The target was a type II toxin-antitoxin system RelE/ParE family toxin from Bacteroidota.

Target sequence: MNPKYTVIWERNALVEFKSILTYLHTQSSNASRIVKLKMLDRVELLKSNPRLAEADKLKSHPNTNFHAFVVFSYRLTYQIVEKEKLIRILRIRHTSKEPLNY

Starting binder: NELEEELRERLEEAREIYREKREPFREQVEKSEGDEELRREYERLFETAFGELDSQEDGVENFLKQGDWKSASSALENFVELIEILFGDLQ

Modelled complex:
């Protein structure tokens, strides 16, 4: 079987995800639903294709192996921990927000 | 030991919630607004989301079998929270 990475969600990412989905639900339950599902779909793809997204261009740490992808207006940032075969979901934020240190 | 028992009880509770909500949730999505193509896309997306929850569930069990209670507790938190995210507040 192809190597699969284990996904671990950091608490900040879970809190941010829930907050985003709660906000979107007040605007449109369909919007909340599709963002939720598309985000999870992309995370699932990472398990077999951890470098599907390019390195996070907004970070200045060339040796940290941070990556990001965008779903609609929301950027998910993750770290590949190759030694452990882990993908750590670090942050989920609206793309208009200032980049953060991890 | 007592910690392992508590973690297994919490896992079983979460497992029951996940299993109980999965099929009705799938049915609700199949009745969602939109055309046939959109409905099929939602069905694919939900099956992928269930795969993620299955993976998180397996991870908890594996850590429990290894006696890694700290990792098991963290993985269980992920599983519980993702259940809430997937099924909570969905209309």

Every structure described here, and every rise, fall or lack of change in affinity, was computed rather than measured.

The first mutant carried p.Ala49Tyr in the binder's second helix, and predicted affinity decreased sharply. Alanine had only grazed the target's Leu37 and Leu40, and with tyrosine no reliable complex could be modelled. The ring probably needed more room than the site offered.

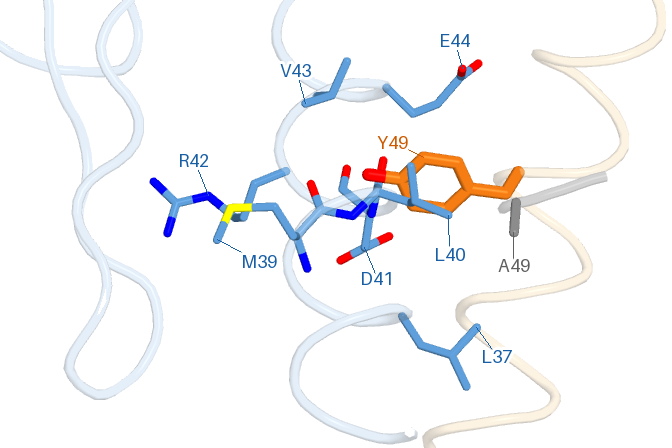
p.Ala49Tyr overlaid on the earlier pose near target Leu37 and Leu40, with the old side chain gray, the new one orange and target residues blue. Throughout, dashed lines are the polar contacts of just the one model drawn; the discussion ignores those that don't recur across predictions.

In the third helix, p.Ile85Tyr brought a large decrease in predicted affinity. Isoleucine had rested against target Phe17 and Lys18, its backbone hydrogen-bonding to Lys36. The mutant had no dependable pose, suggesting that this patch suited a compact, nonpolar side chain.

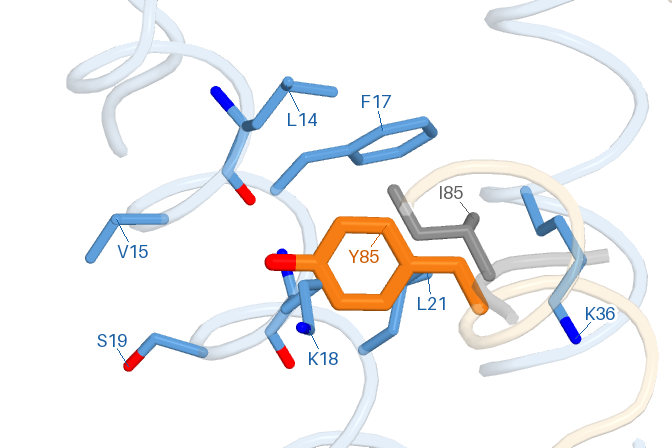
p.Ile85Tyr overlaid on the earlier pose near target Phe17, Lys18 and Lys36.

Combining p.Glu52Tyr with p.Gly88Gln left predicted affinity essentially unchanged. Glu52, in the second helix, had formed a salt bridge with target Lys47 but sat near the like-charged Glu44. Tyrosine lay against those residues and Val43, and hydrogen-bonded to Trp9. In the third helix, position 88 exchanged a faint contact with target Lys36 for one with Leu21. Gains and losses may have cancelled, and the starting binder remained the working design.

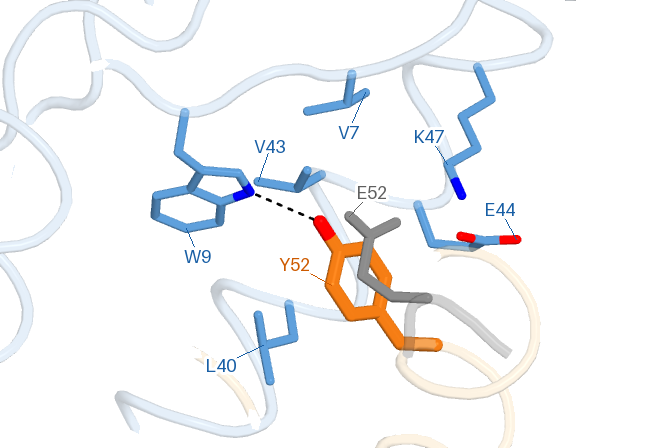
p.Glu52Tyr among target Trp9, Val43, Glu44 and Lys47.

With p.Leu45Lys and p.Gly88Glu together, predicted affinity increased. Leu45, in the second helix, had lain against target Leu37, Lys38 and Asp41; lysine instead leaned on Arg33, despite their shared positive charge. Glu88 gained a backbone hydrogen bond to target Lys36. The binder's Thr48 settled against target Leu37 and Leu40, while its Glu41 lost a salt bridge to Lys38. The helices may have seated better overall, although neither substitution could be credited alone. This mutant became the working design.

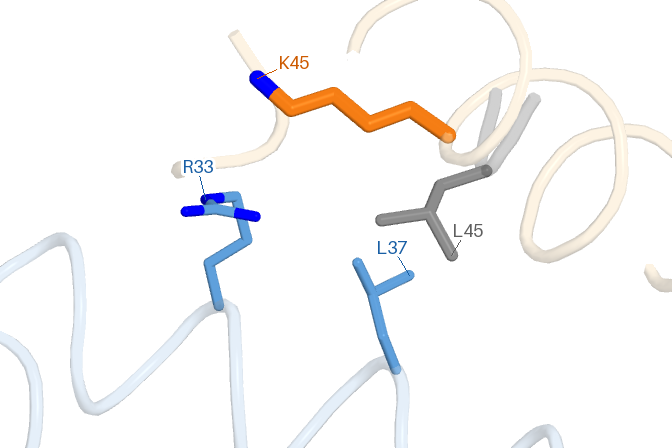
p.Leu45Lys near target Arg33 and Leu37, with the old binder overlaid on the new pose.

Next came p.Asn78Val in the third helix, and predicted affinity decreased. Asparagine had touched target Trp9 and hydrogen-bonded to its backbone. Valine made nonpolar contact with Trp9, Arg11 and Leu14, but its side chain could not form that bond, and the pose shifted. In this setting, the polar link may have helped align the binder.

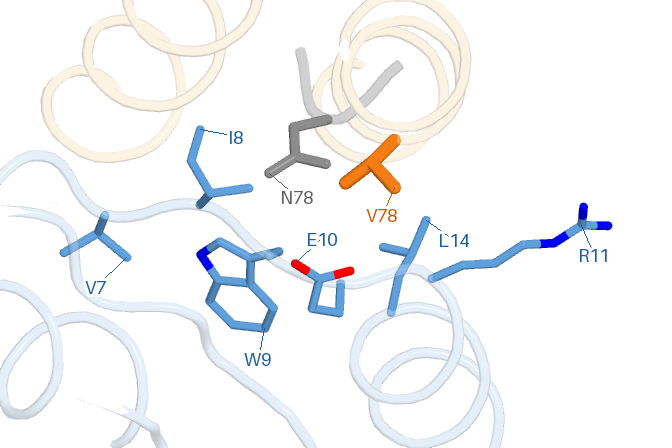
p.Asn78Val beside target Trp9, Arg11 and Leu14.

One helical turn along, p.Leu82Trp made little difference to predicted affinity. Leucine had contacted target Trp9 and Leu14, and tryptophan extended that reach to Phe17 and Leu40. However, the binder's Ile85 left target Phe17, and its Leu86 and Glu88 lost backbone hydrogen bonds to Lys36. The ring apparently fitted at its neighbours' expense, and it was not kept.

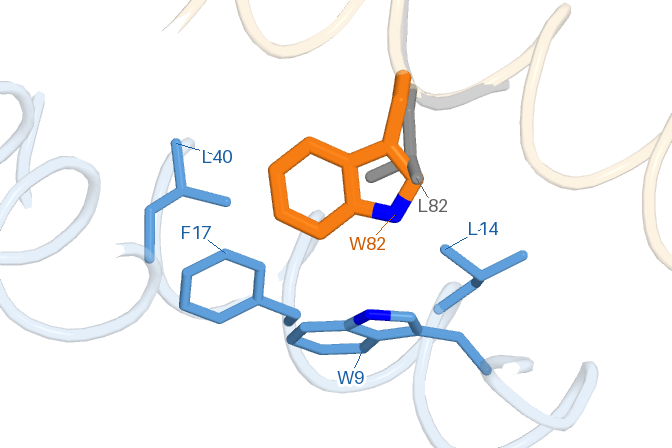
p.Leu82Trp among target Trp9, Leu14, Phe17 and Leu40.

The pairing of p.Phe63Trp and p.Ile85Gln decreased predicted affinity steeply. Phe63, in the second helix, had rested on target Thr6, and Ile85 on Phe17 and Lys18. No credible complex emerged. A polar amide beside Phe17 was a plausible cause, but the larger ring at 63 could also have contributed.

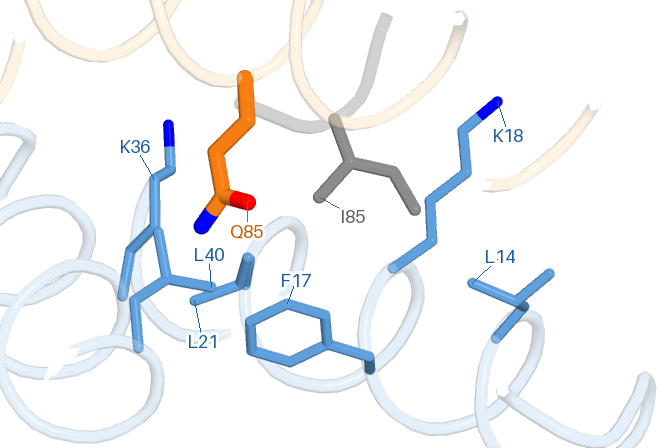
p.Ile85Gln overlaid on the earlier pose near target Phe17, Lys18 and Leu21.

For p.Ala49Ser with p.Glu88Thr, the decrease in predicted affinity was large. Alanine had brushed target Leu40, and serine sat loosely by Lys36, Leu37 and Leu40. Threonine made no lasting contact, so position 88 lost its backbone bond to Lys36. The binder's Ile85 lost its bond there too, and its Asp89 left target His25 and Ser29. A hydroxyl among leucines, a loosened helix end, or both could have been responsible.

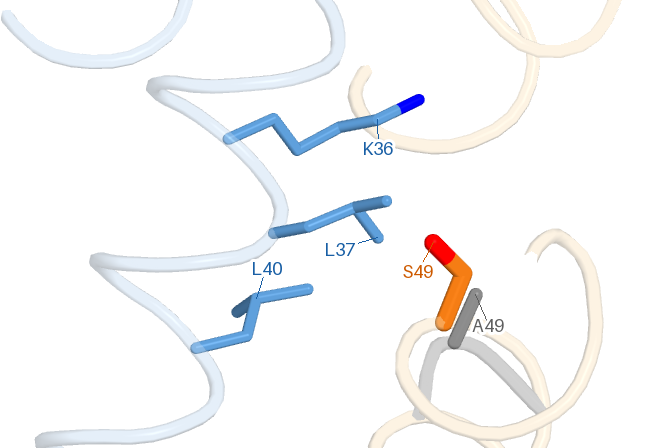
p.Ala49Ser near target Lys36, Leu37 and Leu40.

Near the binder's C-terminus, p.Phe87Leu and p.Leu90Phe held predicted affinity about level. Phe87 had skimmed target Lys36, and Leu90 had skimmed Arg33, Lys36 and Leu37; neither replacement engaged the target consistently. A new salt bridge from the binder's Asp89 to Lys36 perhaps offset the backbone bonds lost at binder positions 85 and 88. The working design stayed as it was.

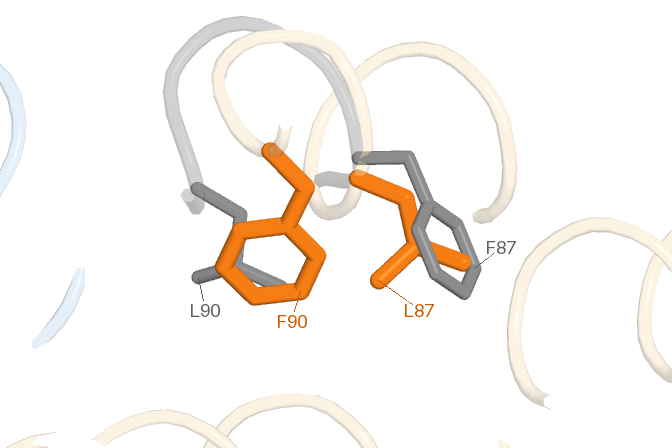
p.Phe87Leu and p.Leu90Phe, with the old binder overlaid on the new pose and no target residue close enough to draw.

A mutant carrying p.Glu52Ala showed an increase in predicted affinity. Alanine gave up the salt bridge to target Lys47, removed the negative charge beside Glu44, and only lightly touched Leu40 and Glu44. The binder's Gly51 gained a backbone hydrogen bond to Lys47, and its Ser55 switched from Lys47 to the backbone of target Val7. Since tyrosine had also removed the charge, without a net gain in its double mutant, small size may have mattered as well. Ala52 joined Lys45 and Glu88 in the working design.

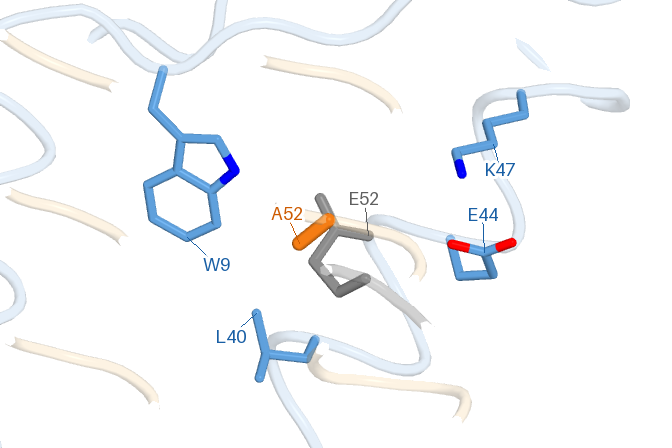
p.Glu52Ala near target Leu40, Glu44 and Lys47.

When p.Arg44Ile accompanied p.Leu82Tyr, predicted affinity decreased markedly. The binder's Arg44, in the second helix, had held no steady contact, whereas Leu82 had sat against target Trp9 and Leu14. The mutant's placement was uncertain. Tryptophan had been tolerated at 82, so bulk alone was an unlikely explanation; a buried hydroxyl, or the change at 44, might have been the problem.

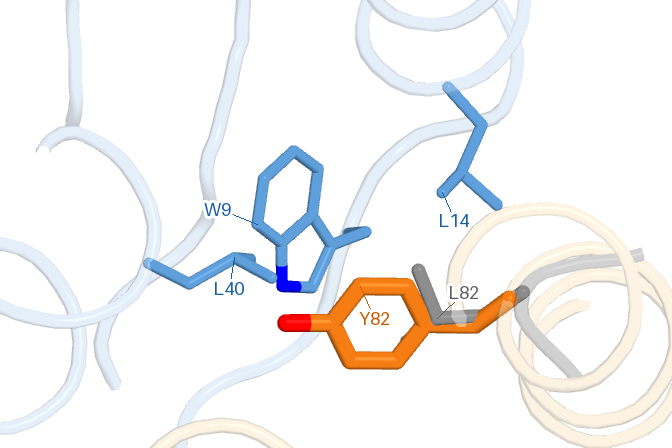
p.Leu82Tyr near target Trp9, Leu14 and Leu40.

Introducing p.Phe63Ala and p.Leu82Gly greatly decreased predicted affinity. Phe63 had by then been resting on target Ile8, and Leu82 on Trp9 and Leu14. No trustworthy pose was found. Both substitutions stripped away nonpolar surface, and glycine may also have weakened the third helix.

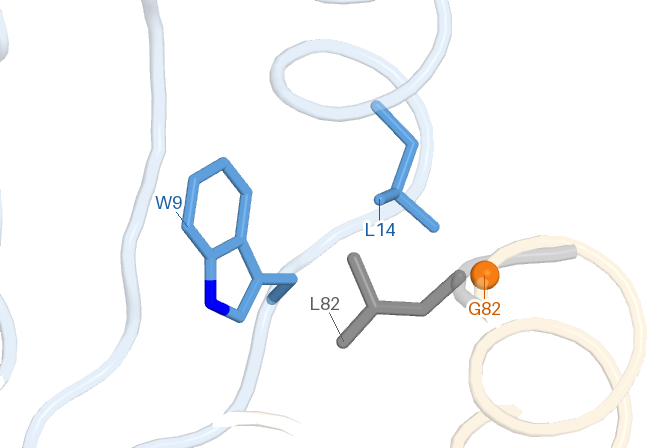
p.Leu82Gly overlaid on the earlier pose near target Trp9 and Leu14.

The substitutions p.Ser55Trp and p.Ile85Asp produced a steep decrease in predicted affinity. Ser55 had hydrogen-bonded to the backbone of target Val7, and Ile85 had covered Phe17 and Lys18. The complex could not be modelled with confidence. Tryptophan may have crowded the target's strand, or aspartate may have placed a charge against a nonpolar patch.

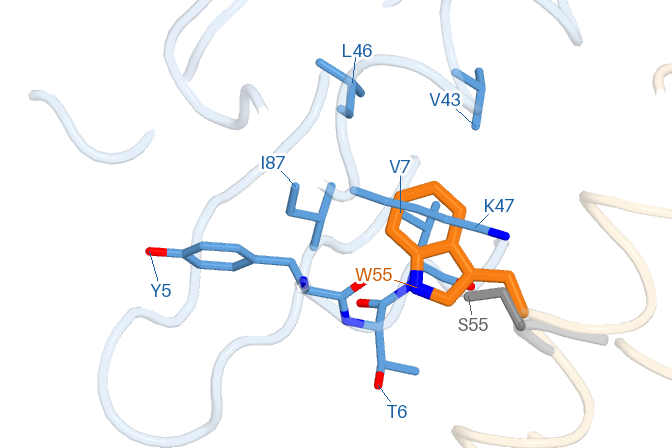
p.Ser55Trp overlaid on the earlier pose near target Thr6, Val7, Val43 and Lys47.

In a binder loop, p.Asp35Ser had no appreciable effect on predicted affinity. Neither residue made lasting contact with the target, as expected of a position outside the interface. The binder's Leu86 gained a backbone bond to target Lys36, but the substitution was not carried forward.

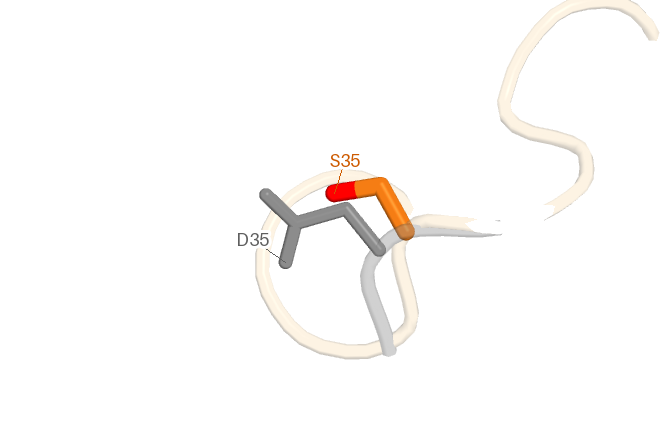
p.Asp35Ser, with no target residue close enough to draw.

With p.Glu12Ala and p.Asn78Val, predicted affinity stayed roughly the same. Position 12, in the first helix, was clear of the target before and after. Valine again gave up the bond to the backbone of target Trp9 while contacting Trp9, Arg11 and Leu14. The contacts did not explain why this cost less than before, though Ala52 and Ala12 were now present. The bond thus seemed dispensable in some settings, and the working design kept Asn78.

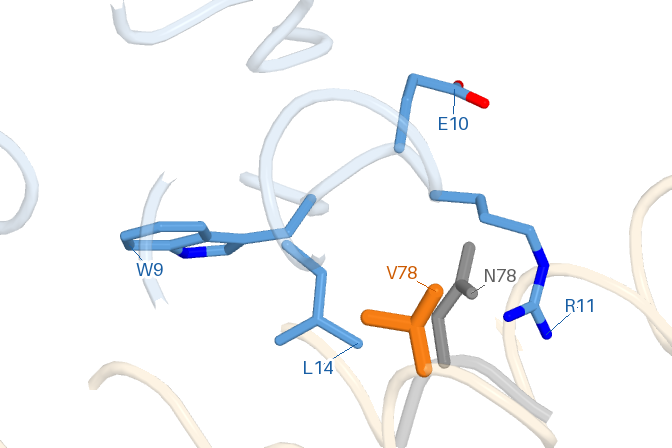
p.Asn78Val near target Trp9, Arg11 and Leu14.

Together, p.Gln56Ile and p.Glu81Leu caused predicted affinity to decrease substantially. Gln56, in the second helix, had touched target Ile8 and hydrogen-bonded to the backbone of Trp9. Glu81, in the third, had formed a salt bridge with target Lys18. The mutant had no convincing pose, possibly because neither nonpolar side chain could supply those interactions.

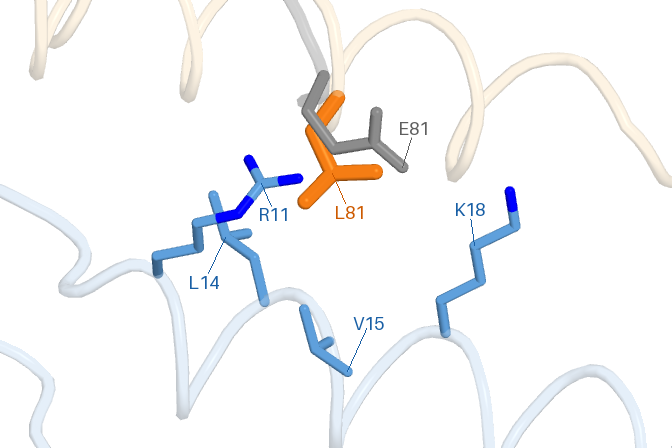
p.Glu81Leu overlaid on the earlier pose near target Arg11, Leu14 and Lys18.

The best design overall carried p.Leu45Lys, p.Glu52Ala and p.Gly88Glu. Its predicted affinity was far higher than the starting binder's, and its interface was modelled with confidence.

Final binder: NELEEELRERLEEAREIYREKREPFREQVEKSEGDEELRREYERKFETAFGALDSQEDGVENFLKQGDWKSASSALENFVELIEILFEDLQ

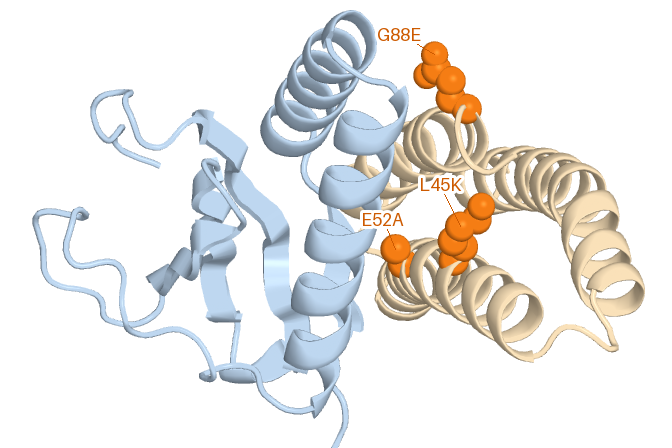
The final complex, with the target pale blue, the binder pale orange and the side chains of p.Leu45Lys, p.Glu52Ala and p.Gly88Glu as orange spheres.

For this target, the predictions favored a nonpolar core with polar links around it. The core comprised the binder's Ile85 against target Phe17 and Lys18, Leu82 against Trp9 and Leu14, Leu86 against Lys36 and Leu40, and Phe63 against Ile8. The binder's Ser55, Gln56 and, less critically, Asn78 hydrogen-bonded to the target's backbone at Val7 and Trp9. Its Glu81 paired with target Lys18, and its Thr48 bonded to Asp41. Alanine was favored at binder positions 49 and 52, where the second helix passed target Leu40 and Glu44, while Lys45 and Glu88 were supported only as a pair.

The predictions argued against tyrosine at 49 or 85, and against an acidic residue facing target Glu44. More tentatively, since these substitutions came in pairs, they disfavored serine at 49, polar or charged residues at 85, glycine or tyrosine at 82, and replacing the polar side chains at 55, 56 and 81 with hydrophobic ones.